# Fitting a minibinder to a glucose porter IIA component

The site on this target, the IIA component of a PTS family glucose porter from Actinomycetota, mixes hydrophobic side chains with histidines and many carboxylates. A binder has to cover the nonpolar surface while compensating any polar groups that it strips of water.

Target sequence: MSLTVRAPAAGRVVALDDVPDPVFSGRLIGPGLAIDPNRTGREGSDTAALAPITGTLSKIHPHAYVIVSPEGRAVLVHLGVDTVELDGRGFTVRVAAGDRIRAGDPVISWSPARIEAGGRSPFVPVIALDAKEEALTLPPAGTILAAGDAACTWA

Starting minibinder, 88 residues: MSYIEFLRELGEEGVDFAEENGYDIESKEDMKEFAKEFGKILAERLADFGDPVFEEITPEMSENEERLELIIIQIFIQSYVRRKLRAR

Predicted starting complex, target first:
Amino acid sequence: MSLTVRAPAAGRVVALDDVPDPVFSGRLIGPGLAIDPNRTGREGSDTAALAPITGTLSKIHPHAYVIVSPEGRAVLVHLGVDTVELDGRGFTVRVAAGDRIRAGDPVISWSPARIEAGGRSPFVPVIALDAKEEALTLPPAGTILAAGDAACTWA
Amino acid sequence: MSYIEFLRELGEEGVDFAEENGYDIESKEDMKEFAKEFGKILAERLADFGDPVFEEITPEMSENEERLELIIIQIFIQSYVRRKLRAR
Repeated sequence: MSLTVRAPAAGRVVALDDVPDPVFSGRLIGPGLAIDPNRTGREGSDTAALAPITGTLSKIHPHAYVIVSPEGRAVLVHLGVDTVELDGRGFTVRVAAGDRIRAGDPVISWSPARIEAGGRSPFVPVIALDAKEEALTLPPAGTILAAGDAACTWA
Repeated sequence: MSYIEFLRELGEEGVDFAEENGYDIESKEDMKEFAKEFGKILAERLADFGDPVFEEITPEMSENEERLELIIIQIFIQSYVRRKLRAR
């Protein structure tokens, strides 16, 4: 059964190869894409990172979350690069582990502009955990997505 | 011990491992190899043989939940090691 993975943030599609973290660019945890998110608003203005699929919120940290579909497919969303170092600063979690989540539901409030202003990449990796590369249909790098748009298809 | 304190201790072990094995943090290939090799150590320690501190902090996880948590830990450690060694 094909699964539509929705964009957790509005922005421009970036190839995983261009994410400055070898766990992502090296495909160590799976294939996927990243989003170079819009810097809407002033520094400090928040936007919501959305659920990419419908399922159960299996892992939730201020800067990252994993949702598992009813069929057992897991999608990781990571907000920025090296953002675990912020120890939750700048992130507001809106959900709890174990919650039933629908694609498009808000998960975490954060500011890509503030992350970038602090010297970190605001890129948002979206990873189909343990998927085979050929199972994903990815948009070309440079594709513009609104939050909640279909970003890729996982066969 | 708190979860974040535990992660920082694992991160320091990752720093030691990277230094002992001569990984160059500016080399994408070295850091991919570091992530693979240290990731095996973490998986063996935390999932296969159990770690009493980890089990106390994260009780009642299924095997799948443990695997997902190890992924999060790997991402943390990669970031931590790069930051600590770059600062030296």

All structures and changes in binding described here come from computation, not from measurement. Every replacement is in the binder, and the starting design is the first running best.

## Trial 1

The replacements are glutamate 65 to asparagine and tyrosine 80 to lysine, both in helix 3. Glu65 has a backbone hydrogen bond with target Lys59, while Tyr80 grazes target Glu85.

It seems from the prediction that this pair is strongly unfavorable to binding, and it is dropped. No reliable pose emerges, so the contacts cannot show which replacement is responsible.

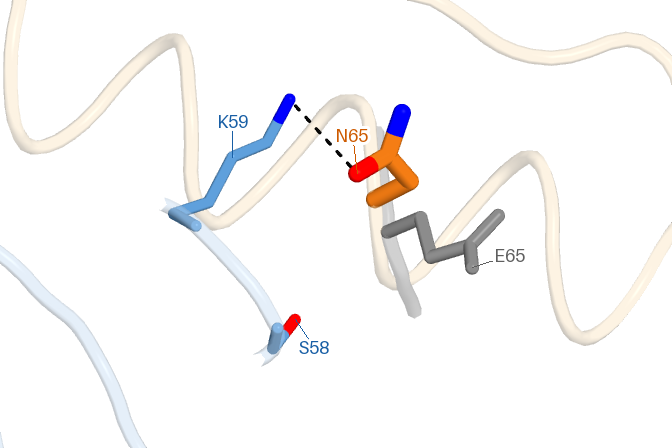
Glutamate 65 to asparagine beside target Ser58 and Lys59, with the old side chain gray, the new one orange and target residues blue. Only one of the repeated predictions is pictured each time, with dashes for its possible hydrogen bonds; the discussion ignores those that don't recur across predictions.

## Trial 2

This trial pairs glutamate 65 to methionine with isoleucine 75 to arginine. Glu65 bonds to target Lys59, and Ile75, further along helix 3, rests against target Phe24, Ile29 and His78.

The variant's predicted grip is far looser than before, and the start stays. Its placement is uncertain. Forcing a long cation into a largely nonpolar patch is a plausible cost, although Met65 may contribute.

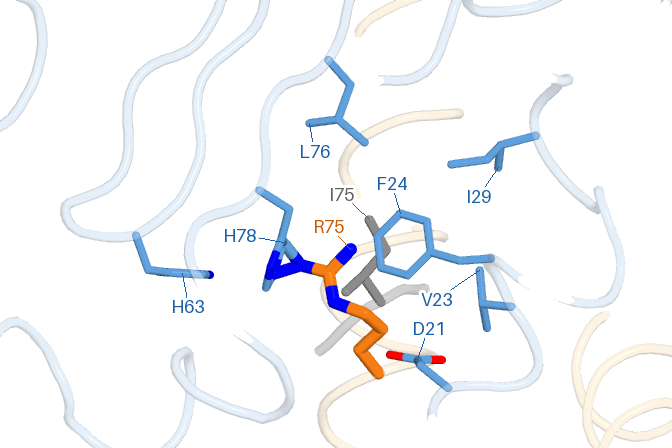
Isoleucine 75 to arginine among target Asp21, Val23, Phe24, Ile29 and His78.

## Trial 3

The replacement is arginine 82 to isoleucine, in helix 3. The arginine forms salt bridges with target Asp21 and Asp82 and leans on target Pro22.

For predicted binding, the replacement is beneficial, and this variant becomes the running best. Ile82 keeps the Pro22 contact without the salt bridges. Binder Gln78 now meets target Leu28, and binder Glu65 loses its backbone bond. A compact hydrocarbon probably covers the proline ring at less cost in desolvation than arginine does.

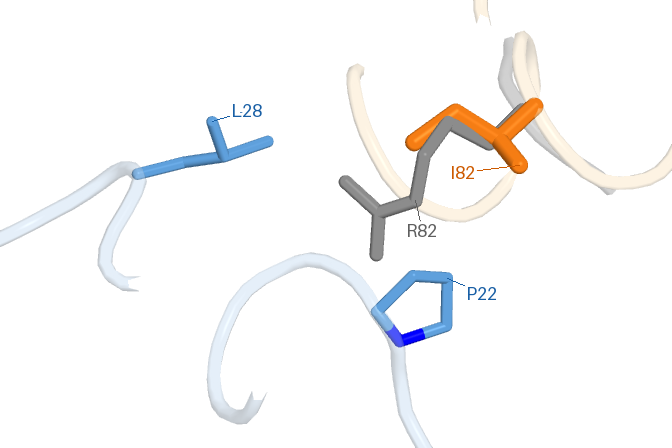
Arginine 82 to isoleucine beside target Pro22 and Leu28.

## Trial 4

The same position, lying against target Pro22, changes again: isoleucine 82 to glutamate.

Under this replacement, computed affinity moves sharply downward, so Ile82 stays. The variant has no dependable pose. A carboxylate likely suits neither the proline ring nor the target acids that arginine could reach from here.

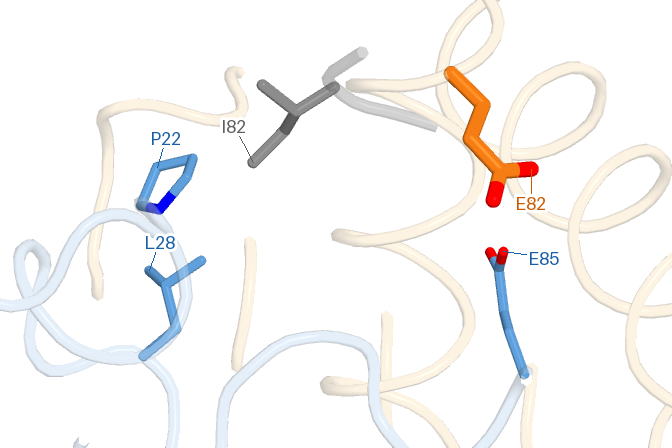
Isoleucine 82 to glutamate near target Pro22, Leu28 and Glu85.

## Trial 5

Leucine 7 to tyrosine, in helix 1, accompanies serine 79 to isoleucine, in helix 3. Leu7 brushes target Val84, and Ser79 hydrogen-bonds to target Asp21.

It seems that these replacements, modelled in the running best, are highly unfavorable to binding, and neither is kept. The binder cannot be placed with confidence. Crowding at either position is possible, but the effects are not separable.

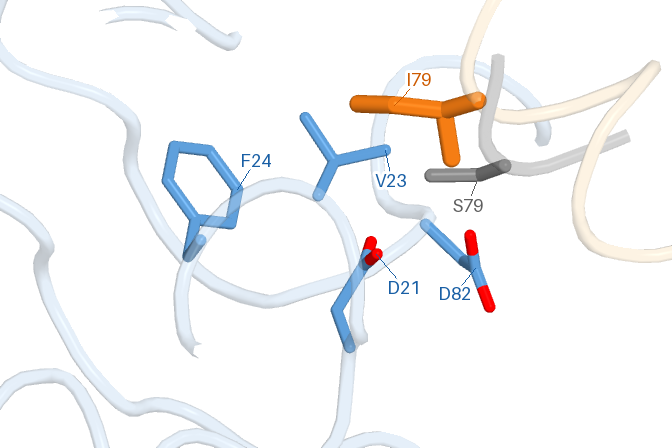
Serine 79 to isoleucine near target Asp21, Val23, Phe24 and Asp82.

## Trial 6

The replacements are leucine 7 to glutamate and serine 79 to threonine, again altering the light touch on target Val84 and the bond to target Asp21.

This variant's modelled grip is much looser than before, and it is set aside without a trustworthy pose. Threonine retains a hydroxyl, so suspicion falls on its branching, which helices tend to disfavor, or on the charge at position 7.

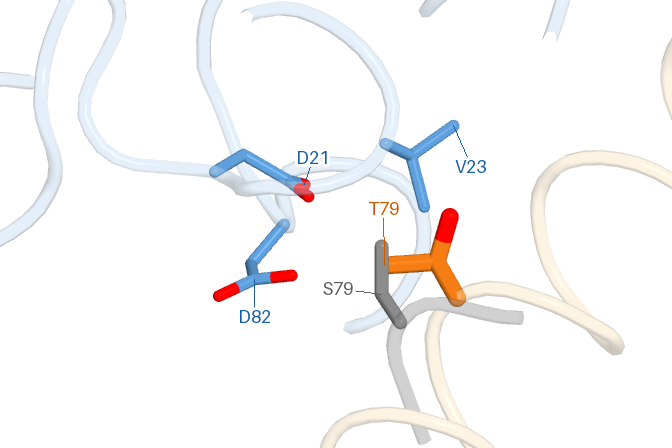
Serine 79 to threonine near target Asp21, Val23 and Asp82.

## Trial 7

Serine 79 to phenylalanine comes alone, removing the hydroxyl that bonds to target Asp21.

For computed binding, the replacement is about neutral, and Ser79 stays. The ring lies against target Val81 and Asp82, perhaps repaying the lost bond. Neither bulk at position 79 nor loss of its hydroxyl therefore seems sufficient to explain the preceding paired trials.

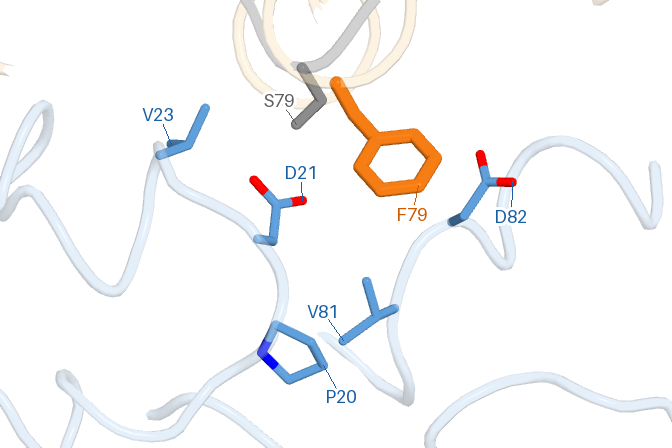
Serine 79 to phenylalanine among target Asp21, Val23, Val81 and Asp82.

## Trial 8

Leucine 7 to glycine removes the side chain that skims target Val84.

Under this replacement, predicted affinity moves downward, and Leu7 is retained. Gly7 has no lasting target contact, and binder Gln78 leaves target Leu28. Since leucine contributes little direct contact, it may act by supporting helix 1, which would also fit the variants carrying tyrosine and glutamate here.

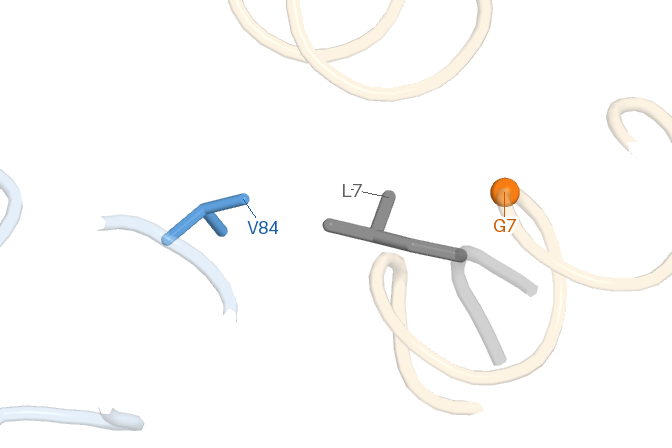
Leucine 7 to glycine beside target Val84.

## Trial 9

Tyrosine 3 to asparagine, in helix 1, is paired with isoleucine 82 to alanine. The old side chains cover target His61 and Pro22, respectively.

It seems that the pair is unfavorable to predicted binding, and it is not carried forward. Neither smaller residue holds a steady contact, and binder Glu69 and Gln78 lose their packing against target Lys59 and Leu28. Reduced surface coverage is the likely cost, though its division between the replacements is unknown.

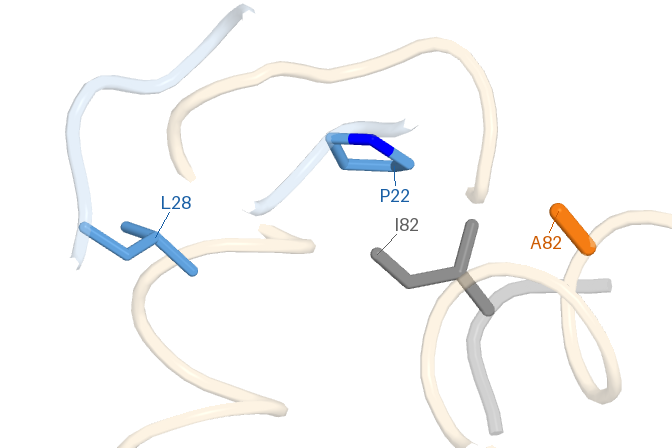
Isoleucine 82 to alanine beside target Pro22 and Leu28.

## Trial 10

This trial combines isoleucine 75 to glutamate with serine 79 to glycine. Ile75 nestles among target Val23, Phe24, Ile29, Leu76 and His78, while Ser79 bonds to target Asp21.

The variant's expected grip is looser than before, so the running best stands. Glu75 still touches Phe24 and His78 but brings negative charge near target Asp21 and Asp82, and Gly79 only grazes the latter. Charge repulsion and a more flexible helix could both contribute.

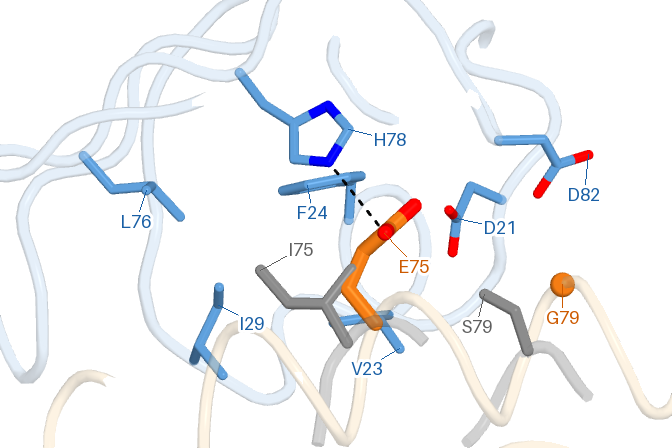
Isoleucine 75 to glutamate and serine 79 to glycine among target Asp21, Phe24, His78 and Asp82.

## Trial 11

The replacements are lysine 28 to tryptophan, in helix 2, and phenylalanine 76 to leucine, in helix 3. Lys28 lies over target Gly26, and Phe76 against target Val84 and Glu85.

For modelled binding, the pair is severely detrimental and is discarded. No credible pose is available to explain this. The indole may be too large for the target loop, or leucine may fill the phenyl ring's space poorly.

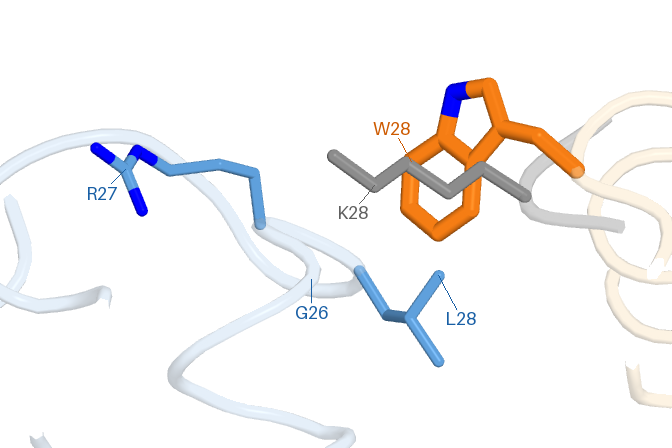
Lysine 28 to tryptophan beside target Gly26, Arg27 and Leu28.

## Trial 12

Methionine 61 to glutamate, in a loop, accompanies glutamine 78 to histidine, in helix 3. Met61 just reaches target Lys59, and Gln78 rests on target Leu28.

Under these replacements, predicted affinity hardly moves, and neither is adopted. Glu61 has no stable partner, while the new histidine meets target Val23. Target Lys59 gains a salt bridge with binder Glu65 but loses packing from binder Glu69, so the changes may offset each other.

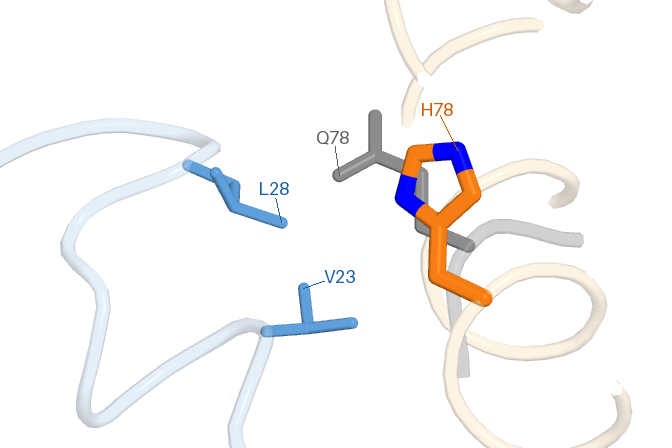
Glutamine 78 to histidine near target Val23 and Leu28.

## Trial 13

The replacement is valine 53 to asparagine, at a loop position with no persistent target contact.

It seems that this replacement, when placed in the running best, is strongly favorable to predicted binding, and it is carried forward alongside Ile82. Asn53 hydrogen-bonds to the backbone of target Ile60 and fits against that residue and target Ala97, although binder Gln78 releases target Leu28. The amide probably anchors the loop to a target strand, using a bond that valine's side chain cannot make.

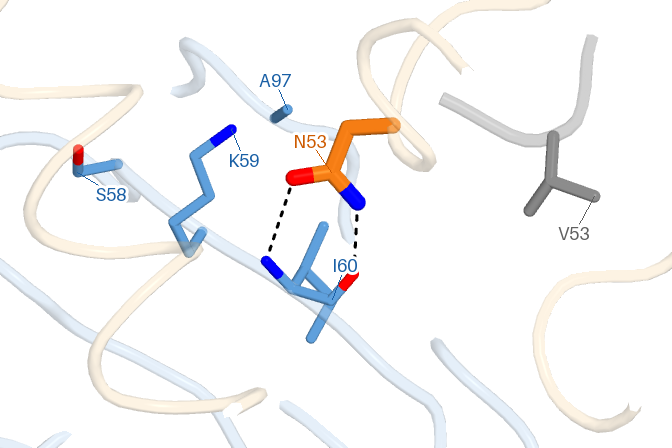
Valine 53 to asparagine beside target Ser58, Lys59, Ile60 and Ala97.

## Trial 14

Isoleucine 4 to leucine reshapes a helix 1 side chain that contacts target Val84 and Asp87.

The variant's computed grip is essentially no tighter or looser than before, and Ile4 stays. Leu4 keeps those contacts and adds target Glu85, while binder Ile72 reaches target Val66. The isomers apparently cover this surface about equally well.

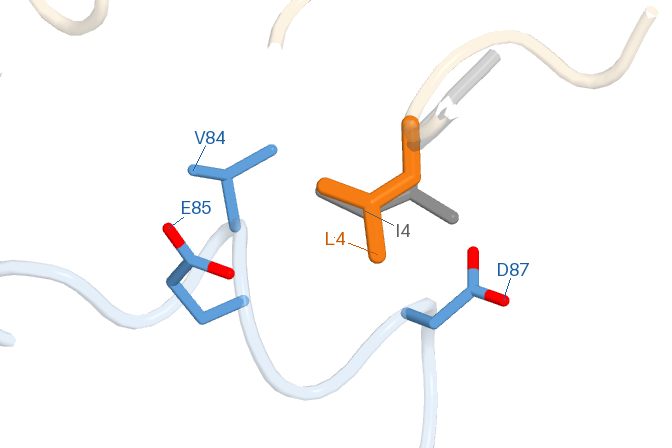
Isoleucine 4 to leucine beside target Val84, Glu85 and Asp87.

## Trial 15

Isoleucine 4 to phenylalanine comes with isoleucine 73 to proline. Ile4 sits against target Val84 and Asp87, whereas Ile73, in helix 3, has no regular target partner.

For predicted binding, the pair is beneficial, and both enter the running best. Phe4 covers target Val84 and Glu85 and has a backbone hydrogen bond with Asp87, while Pro73 brushes target His61. Binder Ser2 gains a bond to Asp87 and binder Tyr3 reaches Val84, though losses include the salt bridge from binder Arg8 to Glu85.

The ring may seat the start of helix 1 more snugly. Proline, which usually strains a helix, could also alter the fit, so neither earns the credit alone.

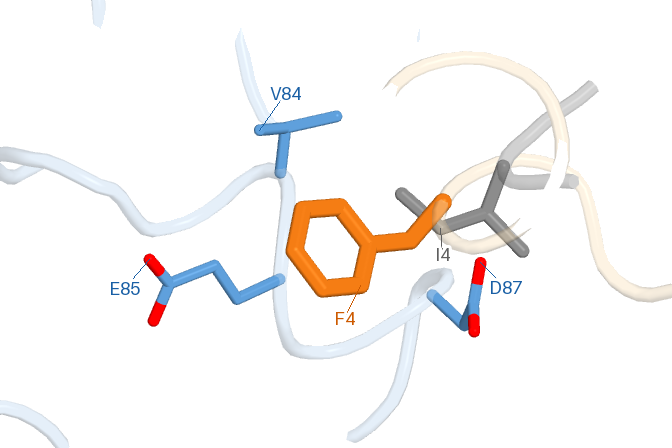
Isoleucine 4 to phenylalanine beside target Val84, Glu85 and Asp87.

## Trial 16

The replacements are arginine 67 to asparagine and arginine 86 to valine, toward opposite ends of helix 3. Arg67 forms a salt bridge with target Asp130, and Arg86 skims target Pro22.

Under this pair, expected affinity moves steeply downward, and both arginines stay. Neither new residue keeps hold of the target. Binder Glu69 also loses its salt bridge to target Lys59, and binder Arg83 its bond to the backbone of target Pro20. Removing positive charge may weaken attraction to this acidic site.

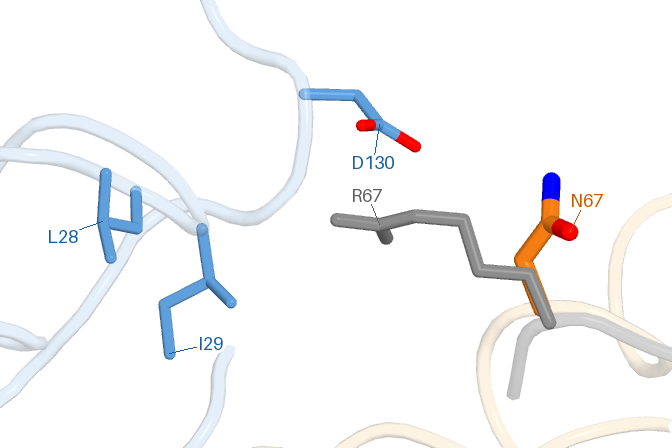
Arginine 67 to asparagine near target Leu28, Ile29 and Asp130.

## Trial 17

Arginine 67 to methionine is paired with isoleucine 75 to glutamine. Arg67 bridges to target Asp130, and Ile75 fills the patch around target Phe24.

It seems that the pair is largely inconsequential for modelled binding, so the running best is unchanged. Met67 only grazes Asp130. Gln75 remains against target Val23 and Phe24 and hydrogen-bonds to target Asp21 and His78. Either the salt bridge is dispensable, or the neutral amide's bonds help to compensate for it.

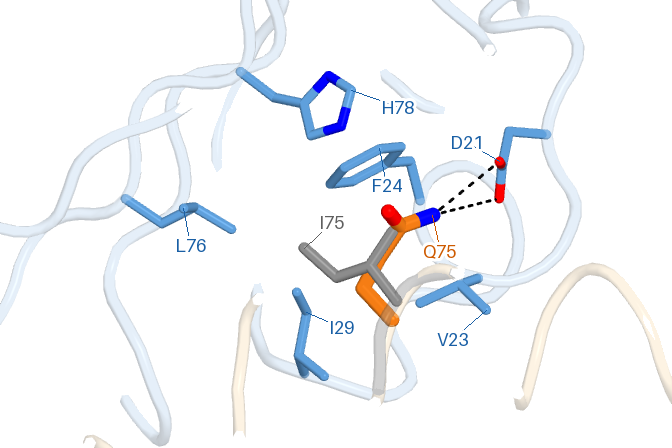
Isoleucine 75 to glutamine among target Asp21, Val23, Phe24 and His78.

## The resulting design and what the target wants

The overall best is the trial 15 variant, predicted to bind far better than the start. It carries isoleucine 4 to phenylalanine, valine 53 to asparagine, isoleucine 73 to proline and arginine 82 to isoleucine.

Final sequence: MSYFEFLRELGEEGVDFAEENGYDIESKEDMKEFAKEFGKILAERLADFGDPNFEEITPEMSENEERLELIIPQIFIQSYVIRKLRAR

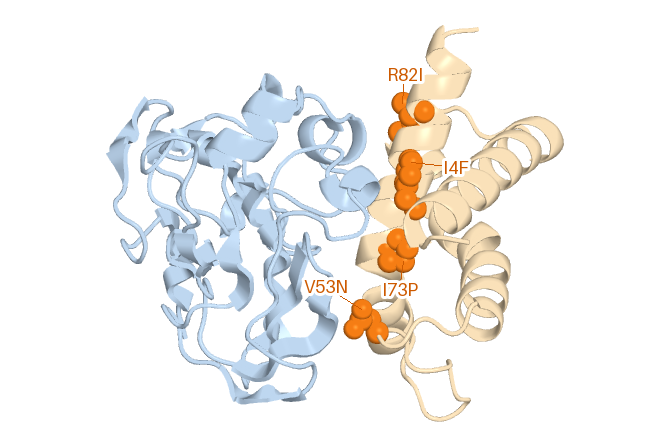
The final complex, with the target pale blue, the binder pale orange and side chains that differ from the start as orange spheres.

Helix 3 carries most of this confidently modelled interface. Binder Ile71 and Ile75 cover the patch around target Ile29 and Leu76, binder Ile72 meets target His61, and binder Phe76 meets target Val84. Around them, binder Arg67 pairs with target Asp130, binder Glu69 with target Lys59, and binder Arg83 with target Asp21 and Asp82.

The predictions most clearly favor asparagine at binder position 53, within hydrogen-bonding reach of the target strand around Lys59 and Ile60, and a nonpolar isoleucine at 82, over target Pro22. They also favor keeping leucine at 7 and taking phenylalanine at 4 together with proline at 73. Position 79 accepts serine or phenylalanine, and 75 accepts glutamine, at least alongside Met67.

They disfavor glutamate at 82 and glycine at 7. On the weaker evidence of paired replacements, they also argue against either charge at 75, shrinking the residues at 3 and 82 together, and removing both arginines at 67 and 86.